Antibody recognition of a loop on a bacterial lyase-family enzyme

A methionine sat at the centre of the site, in a loop where two aspartates and a histidine preceded it and a proline and a glycine followed. The loop belonged to the target, a bacterial enzyme of the catechol 2,3-dioxygenase-like lactoylglutathione lyase family, and the binder was an antibody Fv.

Target sequence: MLGNLDARPTLGVRDLAAARAFYEGKLGLSVKDDHMPGTVVYKAGQGELFVYESRFAGTNQATAASWNAGAELGAIVAGLRAKGVAFEHYELPGMRLEGDIHVGEGMRIAWFKDPDGNILALGAGG

Starting design: VH: QVQLQQSGADLVRPGASVKLSCTASGFTFTSYFIHWVKQRPEQGLEWIGRIYPRDGDTKYAPKFQDKATLTADTSSNTAYLQLSSLTSEDTAVYYCGRMDKTGSWGQGTTLTVSS VL: DIVMTQSQKLMSTSVGDRVSITCKASQIVDNLFAWYQQKPGQSPKPLIYLITLRATGVPDRFTGSGSGTDFTLTINNVQSDDLADYFCLQGFQWPRTFGAGTKLELK

The two are predicted to dock like this:
Amino acid sequence: MLGNLDARPTLGVRDLAAARAFYEGKLGLSVKDDHMPGTVVYKAGQGELFVYESRFAGTNQATAASWNAGAELGAIVAGLRAKGVAFEHYELPGMRLEGDIHVGEGMRIAWFKDPDGNILALGAGG
Amino acid sequence: QVQLQQSGADLVRPGASVKLSCTASGFTFTSYFIHWVKQRPEQGLEWIGRIYPRDGDTKYAPKFQDKATLTADTSSNTAYLQLSSLTSEDTAVYYCGRMDKTGSWGQGTTLTVSS
Amino acid sequence: DIVMTQSQKLMSTSVGDRVSITCKASQIVDNLFAWYQQKPGQSPKPLIYLITLRATGVPDRFTGSGSGTDFTLTINNVQSDDLADYFCLQGFQWPRTFGAGTKLELK
């Protein structure tokens, strides 16, 4: 039933102005729409990223959204670092760090957080 | 301070067109949607549409699709609502605004369509 | 279009009272629901957004609640400054649609 419908990642933030500075100013996302006060919709490839104000922002400890960066992963990580994005460094079985990128098991992946602690990921490979 | 200054009241004849203006100051005009809303004395608020000034992207309510045209001039930080083929049903107060939690709306423009 | 129905057109109350204004959506609107306040001679301004969040400068005696299709604005300890029209708004589906309004007046 849902398999033919587009899923839309949906993120809670505590302050939309701060979130817009991060997602637009640092991550380079383009605004697609607003639905109402306290919301913004970003273009995300062929899909959307929906961001809204919530007092529950930052309470989730799992990855909230990820992008498949492919061959551009290294360049994107470097660019985000230059804009002041701090990358997370995890000790994971079967993986080693090459700078900010976790490499192993046929995968390359970098994690970072938005201002409210939502965990975001950039990946390449399988 | 965020401000949206709307053009003054207008009296026009049926069949004419009118262009209402909404000039922004105190915020980055290209970064926020400008919404337009119609209010007639006997009813509440009707959403007309909105424009994103950076790229001119518009969205309209179906009932206004053939009545209203939204444009924006980023050099003057001004959004425009053009209404065509005016009838008495277009007599209303028209607001422009940002539909965010700050409540930044213009003061409204009264349009009267009378023969 | 999603129809927003405010069955209470006019409500009379007294200073200090608790008042509840209701709004029913013709279909589920998720949390994309807001209340707007319009005082005489003024433009509308947001009061409550995303069902429960107070807009800038709104006192805590205004509270929003509800889910799905049924939403309520509650005004505790009504003040004379609360004389206004109150409109609900859904942002779930284009076009954005408002309720017809509830006028609050004091006896």

All structures and changes in binding came from a model's predictions, and none was measured. Residues are numbered sequentially along each chain.

At the start, heavy-chain Arg50 and Lys59 formed salt bridges with target Asp33, and heavy-chain His35 hydrogen-bonded to target Asp34. The light chain covered the target from His35 to Thr39, and both chains met at target Glu53. Each candidate was compared with its parent, the best design up to that point.

The first candidate changed heavy-chain lysine 101 to tyrosine and light-chain leucine 53 to tyrosine. Computed binding went down sharply. The lysine had formed a salt bridge with target Glu53, and the leucine had rested against the same residue. Lost charge or added bulk could have been responsible, but the complex was too uncertain for new contacts to be read.

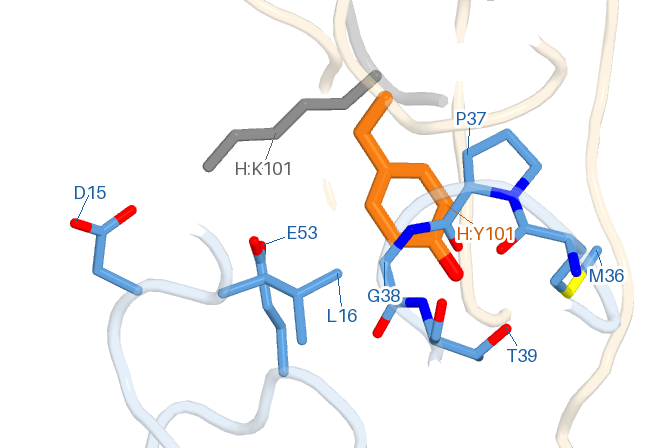
Heavy-chain lysine 101 (gray) to tyrosine (orange), laid onto the parent's pose, with target residues including Asp15, Pro37 and Glu53 in blue. Here and below, any dashes link polar atoms that lie close in one sampled model; the text goes by what most predictions agree on, which may be fewer bonds.

Heavy-chain aspartate 100 to asparagine, with heavy-chain lysine 101 to glutamate, ranked far worse. The aspartate had only grazed target Pro37. No reliable structure emerged, but a carboxylate in place of the lysine would probably have repelled target Glu53.

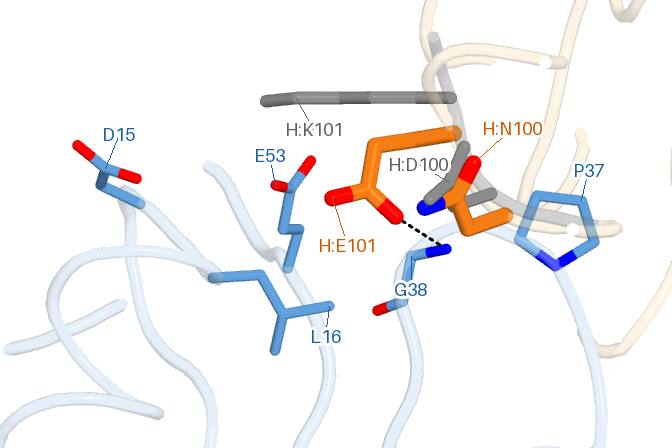
Heavy-chain lysine 101 to glutamate and aspartate 100 to asparagine, near target Asp15, Pro37 and Glu53.

The next candidate combined heavy-chain tyrosine 52 to leucine, heavy-chain lysine 101 to serine and light-chain tryptophan 94 to tyrosine. Predicted affinity was much lower. The original tyrosine had lain against target Val31 and the tryptophan against target Asp33, while their replacements could not be located with confidence. Serine could not preserve the salt bridge to target Glu53, making the lysine's loss a recurring suspect, though it had not been tested alone.

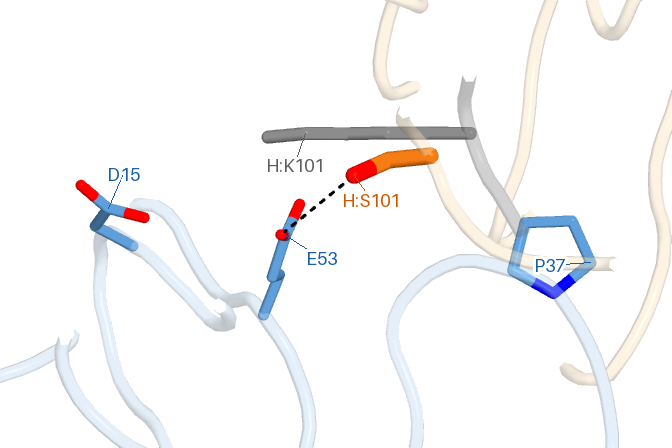
Heavy-chain lysine 101 to serine, with target Asp15, Pro37 and Glu53.

With heavy-chain phenylalanine 33 changed to arginine and heavy-chain lysine 59 to asparagine, the antibody was predicted to bind far more weakly. It gave up a ring that had spanned target Val31 to Asp34, along with a salt bridge to target Asp33. Its placement was uncertain, and adding an arginine near the aspartates apparently did not compensate.

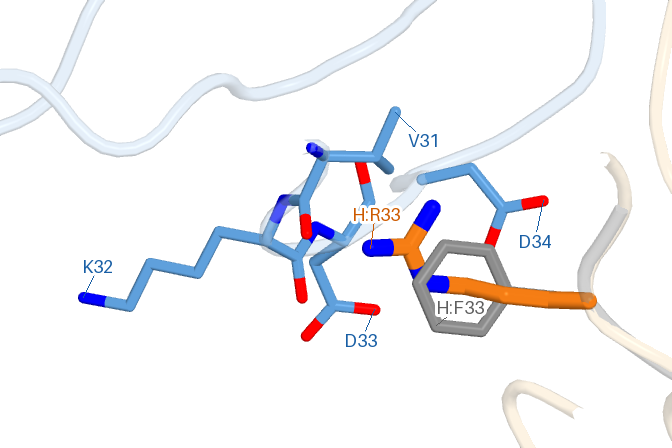
Heavy-chain phenylalanine 33 to arginine, laid onto the parent's pose beside target Val31 to Asp34.

Light-chain leucine 32 to valine, made alone, ranked far worse. The leucine had packed against target His35 and Met36, the central methionine. Valine is shorter and branches closer to the backbone, so it may have failed to reach them, although no dependable structure showed this.

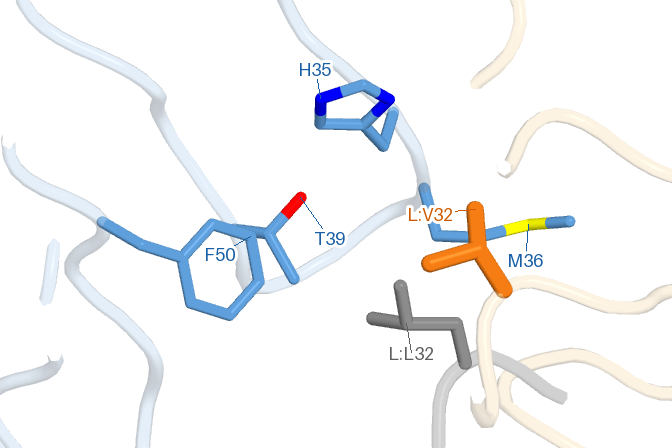
Light-chain leucine 32 to valine, with target His35, Met36, Thr39 and Phe50.

Changing light-chain leucine 50 to tyrosine lowered predicted affinity. The leucine had nestled among target Met36, Gly38, Thr39, Tyr52 and Glu53. The new arrangement was unresolved, but such enclosed surroundings plausibly left too little room for a long, rigid aromatic side chain.

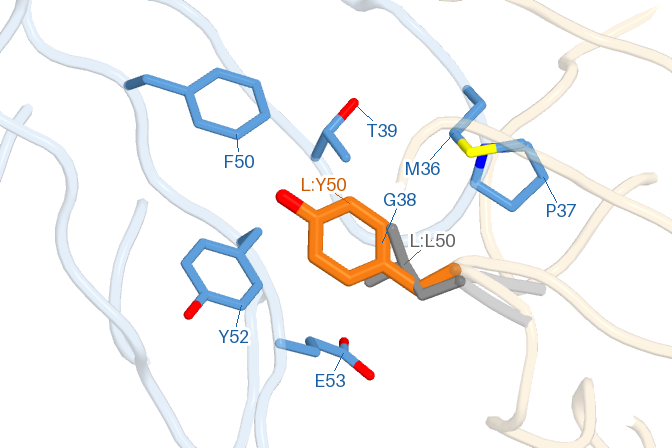
Light-chain leucine 50 to tyrosine, laid onto the parent's pose among target Met36, Thr39, Tyr52 and Glu53.

Light-chain phenylalanine 33 to leucine and tyrosine 49 to aspartate were together expected to hurt binding badly. The phenylalanine had scarcely reached target Met36, whereas the tyrosine, a framework residue, had covered target Pro37 and Gly38 and hydrogen-bonded to target Glu53. Aspartate would presumably have lost that cover and set one acid near another, though the model settled on no clear complex.

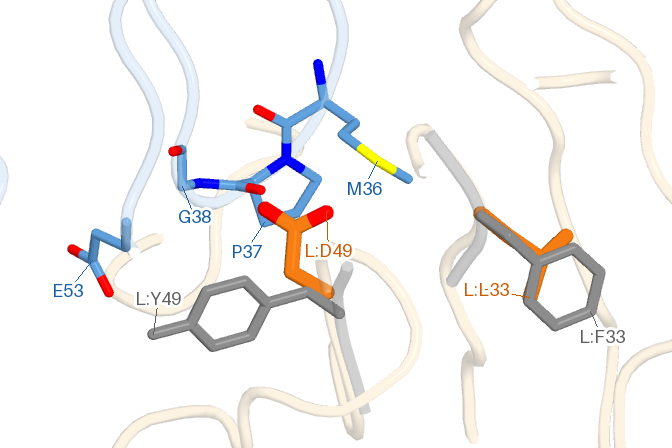
Light-chain tyrosine 49 to aspartate and phenylalanine 33 to leucine, laid onto the parent's pose near target Met36, Pro37 and Glu53.

Another candidate changed light-chain asparagine 31 to aspartate, phenylalanine 33 to leucine and alanine 34 to phenylalanine. Computed binding fell steeply. All three original residues had brushed target Met36, and the asparagine also target Tyr52. Crowding by the new ring was possible, but these faint contacts and an unreliable structure left the cause open.

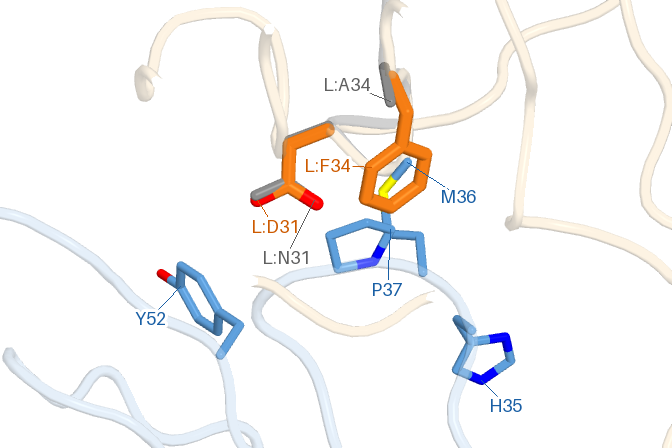
Light-chain asparagine 31 to aspartate and alanine 34 to phenylalanine, laid onto the parent's pose near target Met36 and Tyr52.

Heavy-chain tyrosine 32 to histidine, joined by light-chain tyrosine 49 to glycine and phenylalanine 92 to glutamine, ranked far worse. The heavy-chain tyrosine had only skimmed target Arg20, and the phenylalanine target His35. Removing the light-chain ring from target Pro37, Gly38 and Glu53 therefore seemed the likeliest cause, although no new contacts could be assigned. The starting design remained the parent.

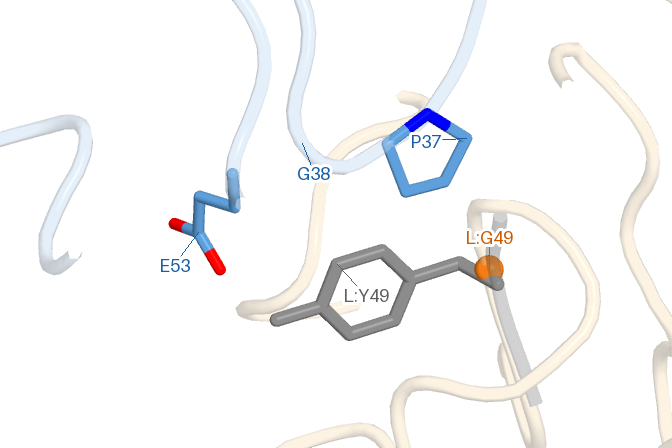
Light-chain tyrosine 49 to glycine, with target Pro37, Gly38 and Glu53.

Heavy-chain tyrosine 52 to leucine was then made alone, and computed binding went up. The leucine touched target Val31 more lightly than the tyrosine had, so the local contact did not explain the gain. Elsewhere, heavy-chain Tyr32 settled against target Arg20 and heavy-chain Met99 against target Met36 and Pro37, while light-chain Leu32 lost its packing with target Met36. The smaller side chain may have let the heavy chain seat differently. This candidate became the parent.

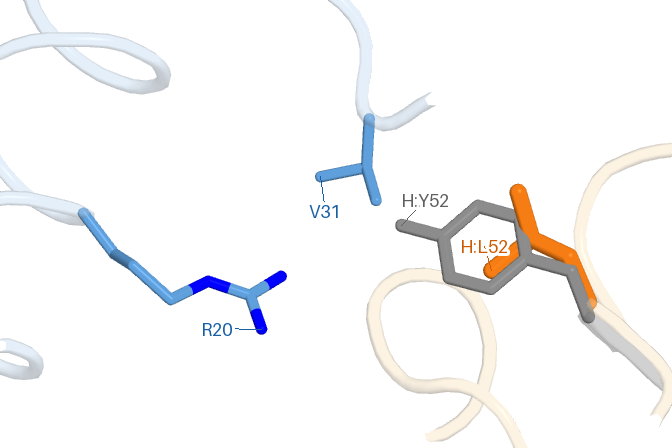
Heavy-chain tyrosine 52 to leucine, with target Arg20 and Val31.

Heavy-chain methionine 99 to tyrosine came with light-chain asparagine 31 to isoleucine and tryptophan 94 to tyrosine. The candidate was predicted to bind more tightly, and all three substitutions were kept. Heavy-chain Tyr99 lay along the target from Asp34 to Pro37, extending the methionine's coverage. Light-chain Ile31 packed against target Tyr52, which the asparagine had hardly reached, and light-chain Tyr94 kept a ring against target Asp33 while adding a hydrogen bond. Target Asp33 also exchanged its salt bridge with heavy-chain Lys59 for one with light-chain Arg96, which gave up its hydrogen bonds to target His35. Broader packing and the new polar contacts may all have contributed, and no single substitution could be credited.

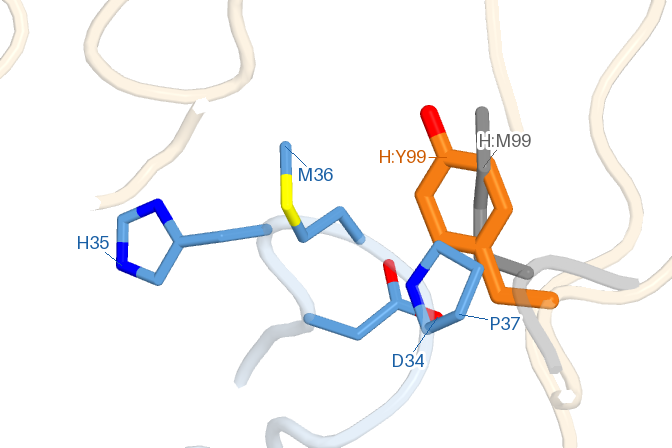
Heavy-chain methionine 99 to tyrosine, with target Asp34, His35, Met36 and Pro37.

Predicted affinity was lower after heavy-chain phenylalanine 33 to alanine and light-chain tyrosine 49 to leucine. Of the phenylalanine's broad contact, alanine retained only a glancing touch on target Asp34. The leucine still met target Pro37 but lost Gly38 and Glu53, including the hydrogen bond. Gains elsewhere, among them a salt bridge from heavy-chain Asp55 to target Lys43, apparently did not repay the losses.

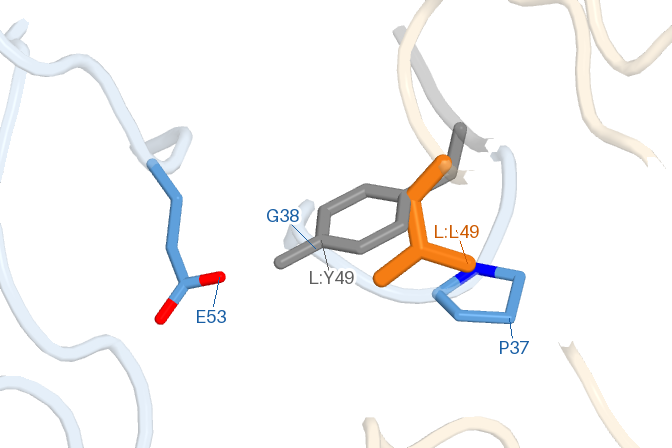
Light-chain tyrosine 49 to leucine, with target Pro37, Gly38 and Glu53.

Light-chain leucine 89 to isoleucine left computed binding essentially unchanged and was not kept. Both isomers lay at the limit of contact with target Met36, so the exchange probably altered little at the interface.

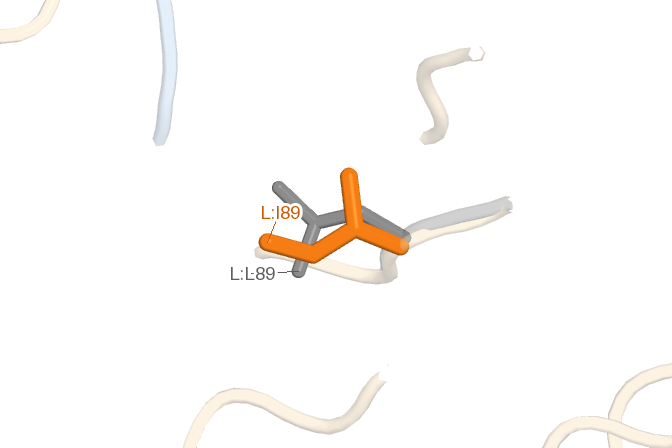
Light-chain leucine 89 to isoleucine, with no target residue near enough to be drawn.

Light-chain leucine 32 to histidine, with light-chain phenylalanine 33 to histidine, ranked about level with the parent, which was retained. Light-chain His32 reached target His35, Met36 and Phe50, where the parent's leucine packed only against His35. Its neighbour remained marginal to target Met36. The wider contact brought no predicted benefit, perhaps because burying a polar ring carries a cost.

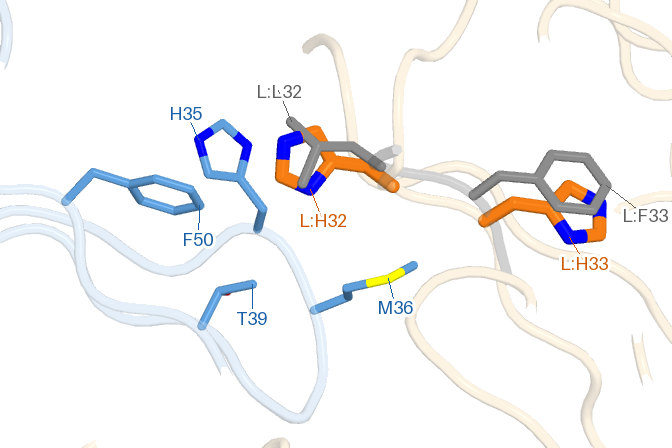
Light-chain leucine 32 and phenylalanine 33 each changed to histidine, near target His35, Met36 and Phe50.

Heavy-chain lysine 101 to leucine, light-chain leucine 32 to arginine and light-chain glycine 91 to tyrosine together sent computed binding far down. The salt bridge to target Glu53 was again forfeited. Two large side chains also arrived near target His35, where the leucine had packed and the glycine had made a backbone hydrogen bond. Without a trustworthy structure, charge effects could not be separated from crowding.

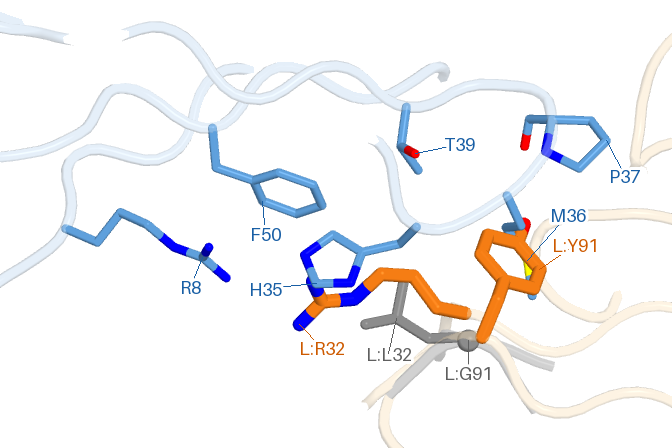
Light-chain leucine 32 to arginine and glycine 91 to tyrosine, laid onto the parent's pose near target His35, Met36 and Phe50.

Heavy-chain phenylalanine 33 to leucine was paired with light-chain threonine 52 to aspartate. Predicted affinity was higher, and both were kept. The threonine had hardly met target Arg55, whereas the aspartate formed a salt bridge and a backbone hydrogen bond with it. Heavy-chain Leu33 held target Asp33 and Asp34, while heavy-chain Leu52 took over target Val31 and Lys32. Light-chain Leu50 lost its packing with target Tyr52, and light-chain Arg96 its bridge to target Asp33. The new charge pair was a plausible source of the gain, but neither substitution was tested alone.

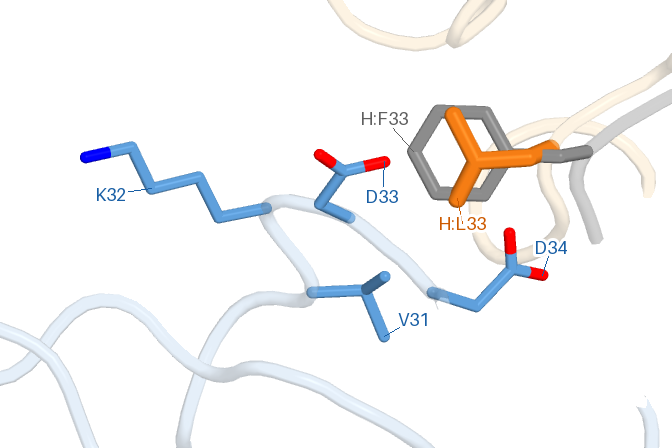
Heavy-chain phenylalanine 33 to leucine, with target Val31, Lys32, Asp33 and Asp34.

This candidate was the best overall, ranking far better than the start, and its interface was predicted with confidence. It carried heavy-chain Leu33, Leu52 and Tyr99 and light-chain Ile31, Asp52 and Tyr94.

Final design: VH: QVQLQQSGADLVRPGASVKLSCTASGFTFTSYLIHWVKQRPEQGLEWIGRILPRDGDTKYAPKFQDKATLTADTSSNTAYLQLSSLTSEDTAVYYCGRYDKTGSWGQGTTLTVSS VL: DIVMTQSQKLMSTSVGDRVSITCKASQIVDILFAWYQQKPGQSPKPLIYLIDLRATGVPDRFTGSGSGTDFTLTINNVQSDDLADYFCLQGFQYPRTFGAGTKLELK

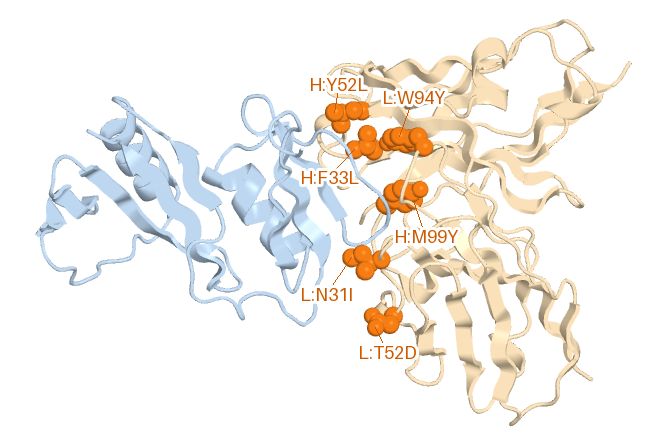
The final complex, with the target pale blue, the binder pale orange and the side chains that differ from the start as orange spheres.

For this target, the predictions favored close packing around the methionine loop, bordered by complementary charges. In the best design, heavy-chain Tyr99 and light-chain Tyr49 laid rings along the loop, and light-chain Leu32 and Leu50 flanked target Met36. Heavy-chain Leu33 and Leu52 shared the target stretch from Val31 to Asp34, and light-chain Ile31 met target Tyr52. The target's acids took cations or hydrogen-bond donors: heavy-chain Lys101 for Glu53 and Asp15, heavy-chain Arg50 and light-chain Tyr94 for Asp33, and heavy-chain His35 for Asp34. Target Arg55 took an acid, light-chain Asp52.

Single substitutions favored leucine over tyrosine at heavy-chain 52 and light-chain 50, and leucine over valine at light-chain 32. Every candidate that replaced heavy-chain Lys101 or light-chain Tyr49, or put a large ring at light-chain 34 or 91, also ranked worse or far worse. Those substitutions always came with others, but the predictions favored keeping the lysine's charge, the tyrosine's ring and hydroxyl, and small residues at those two light-chain positions.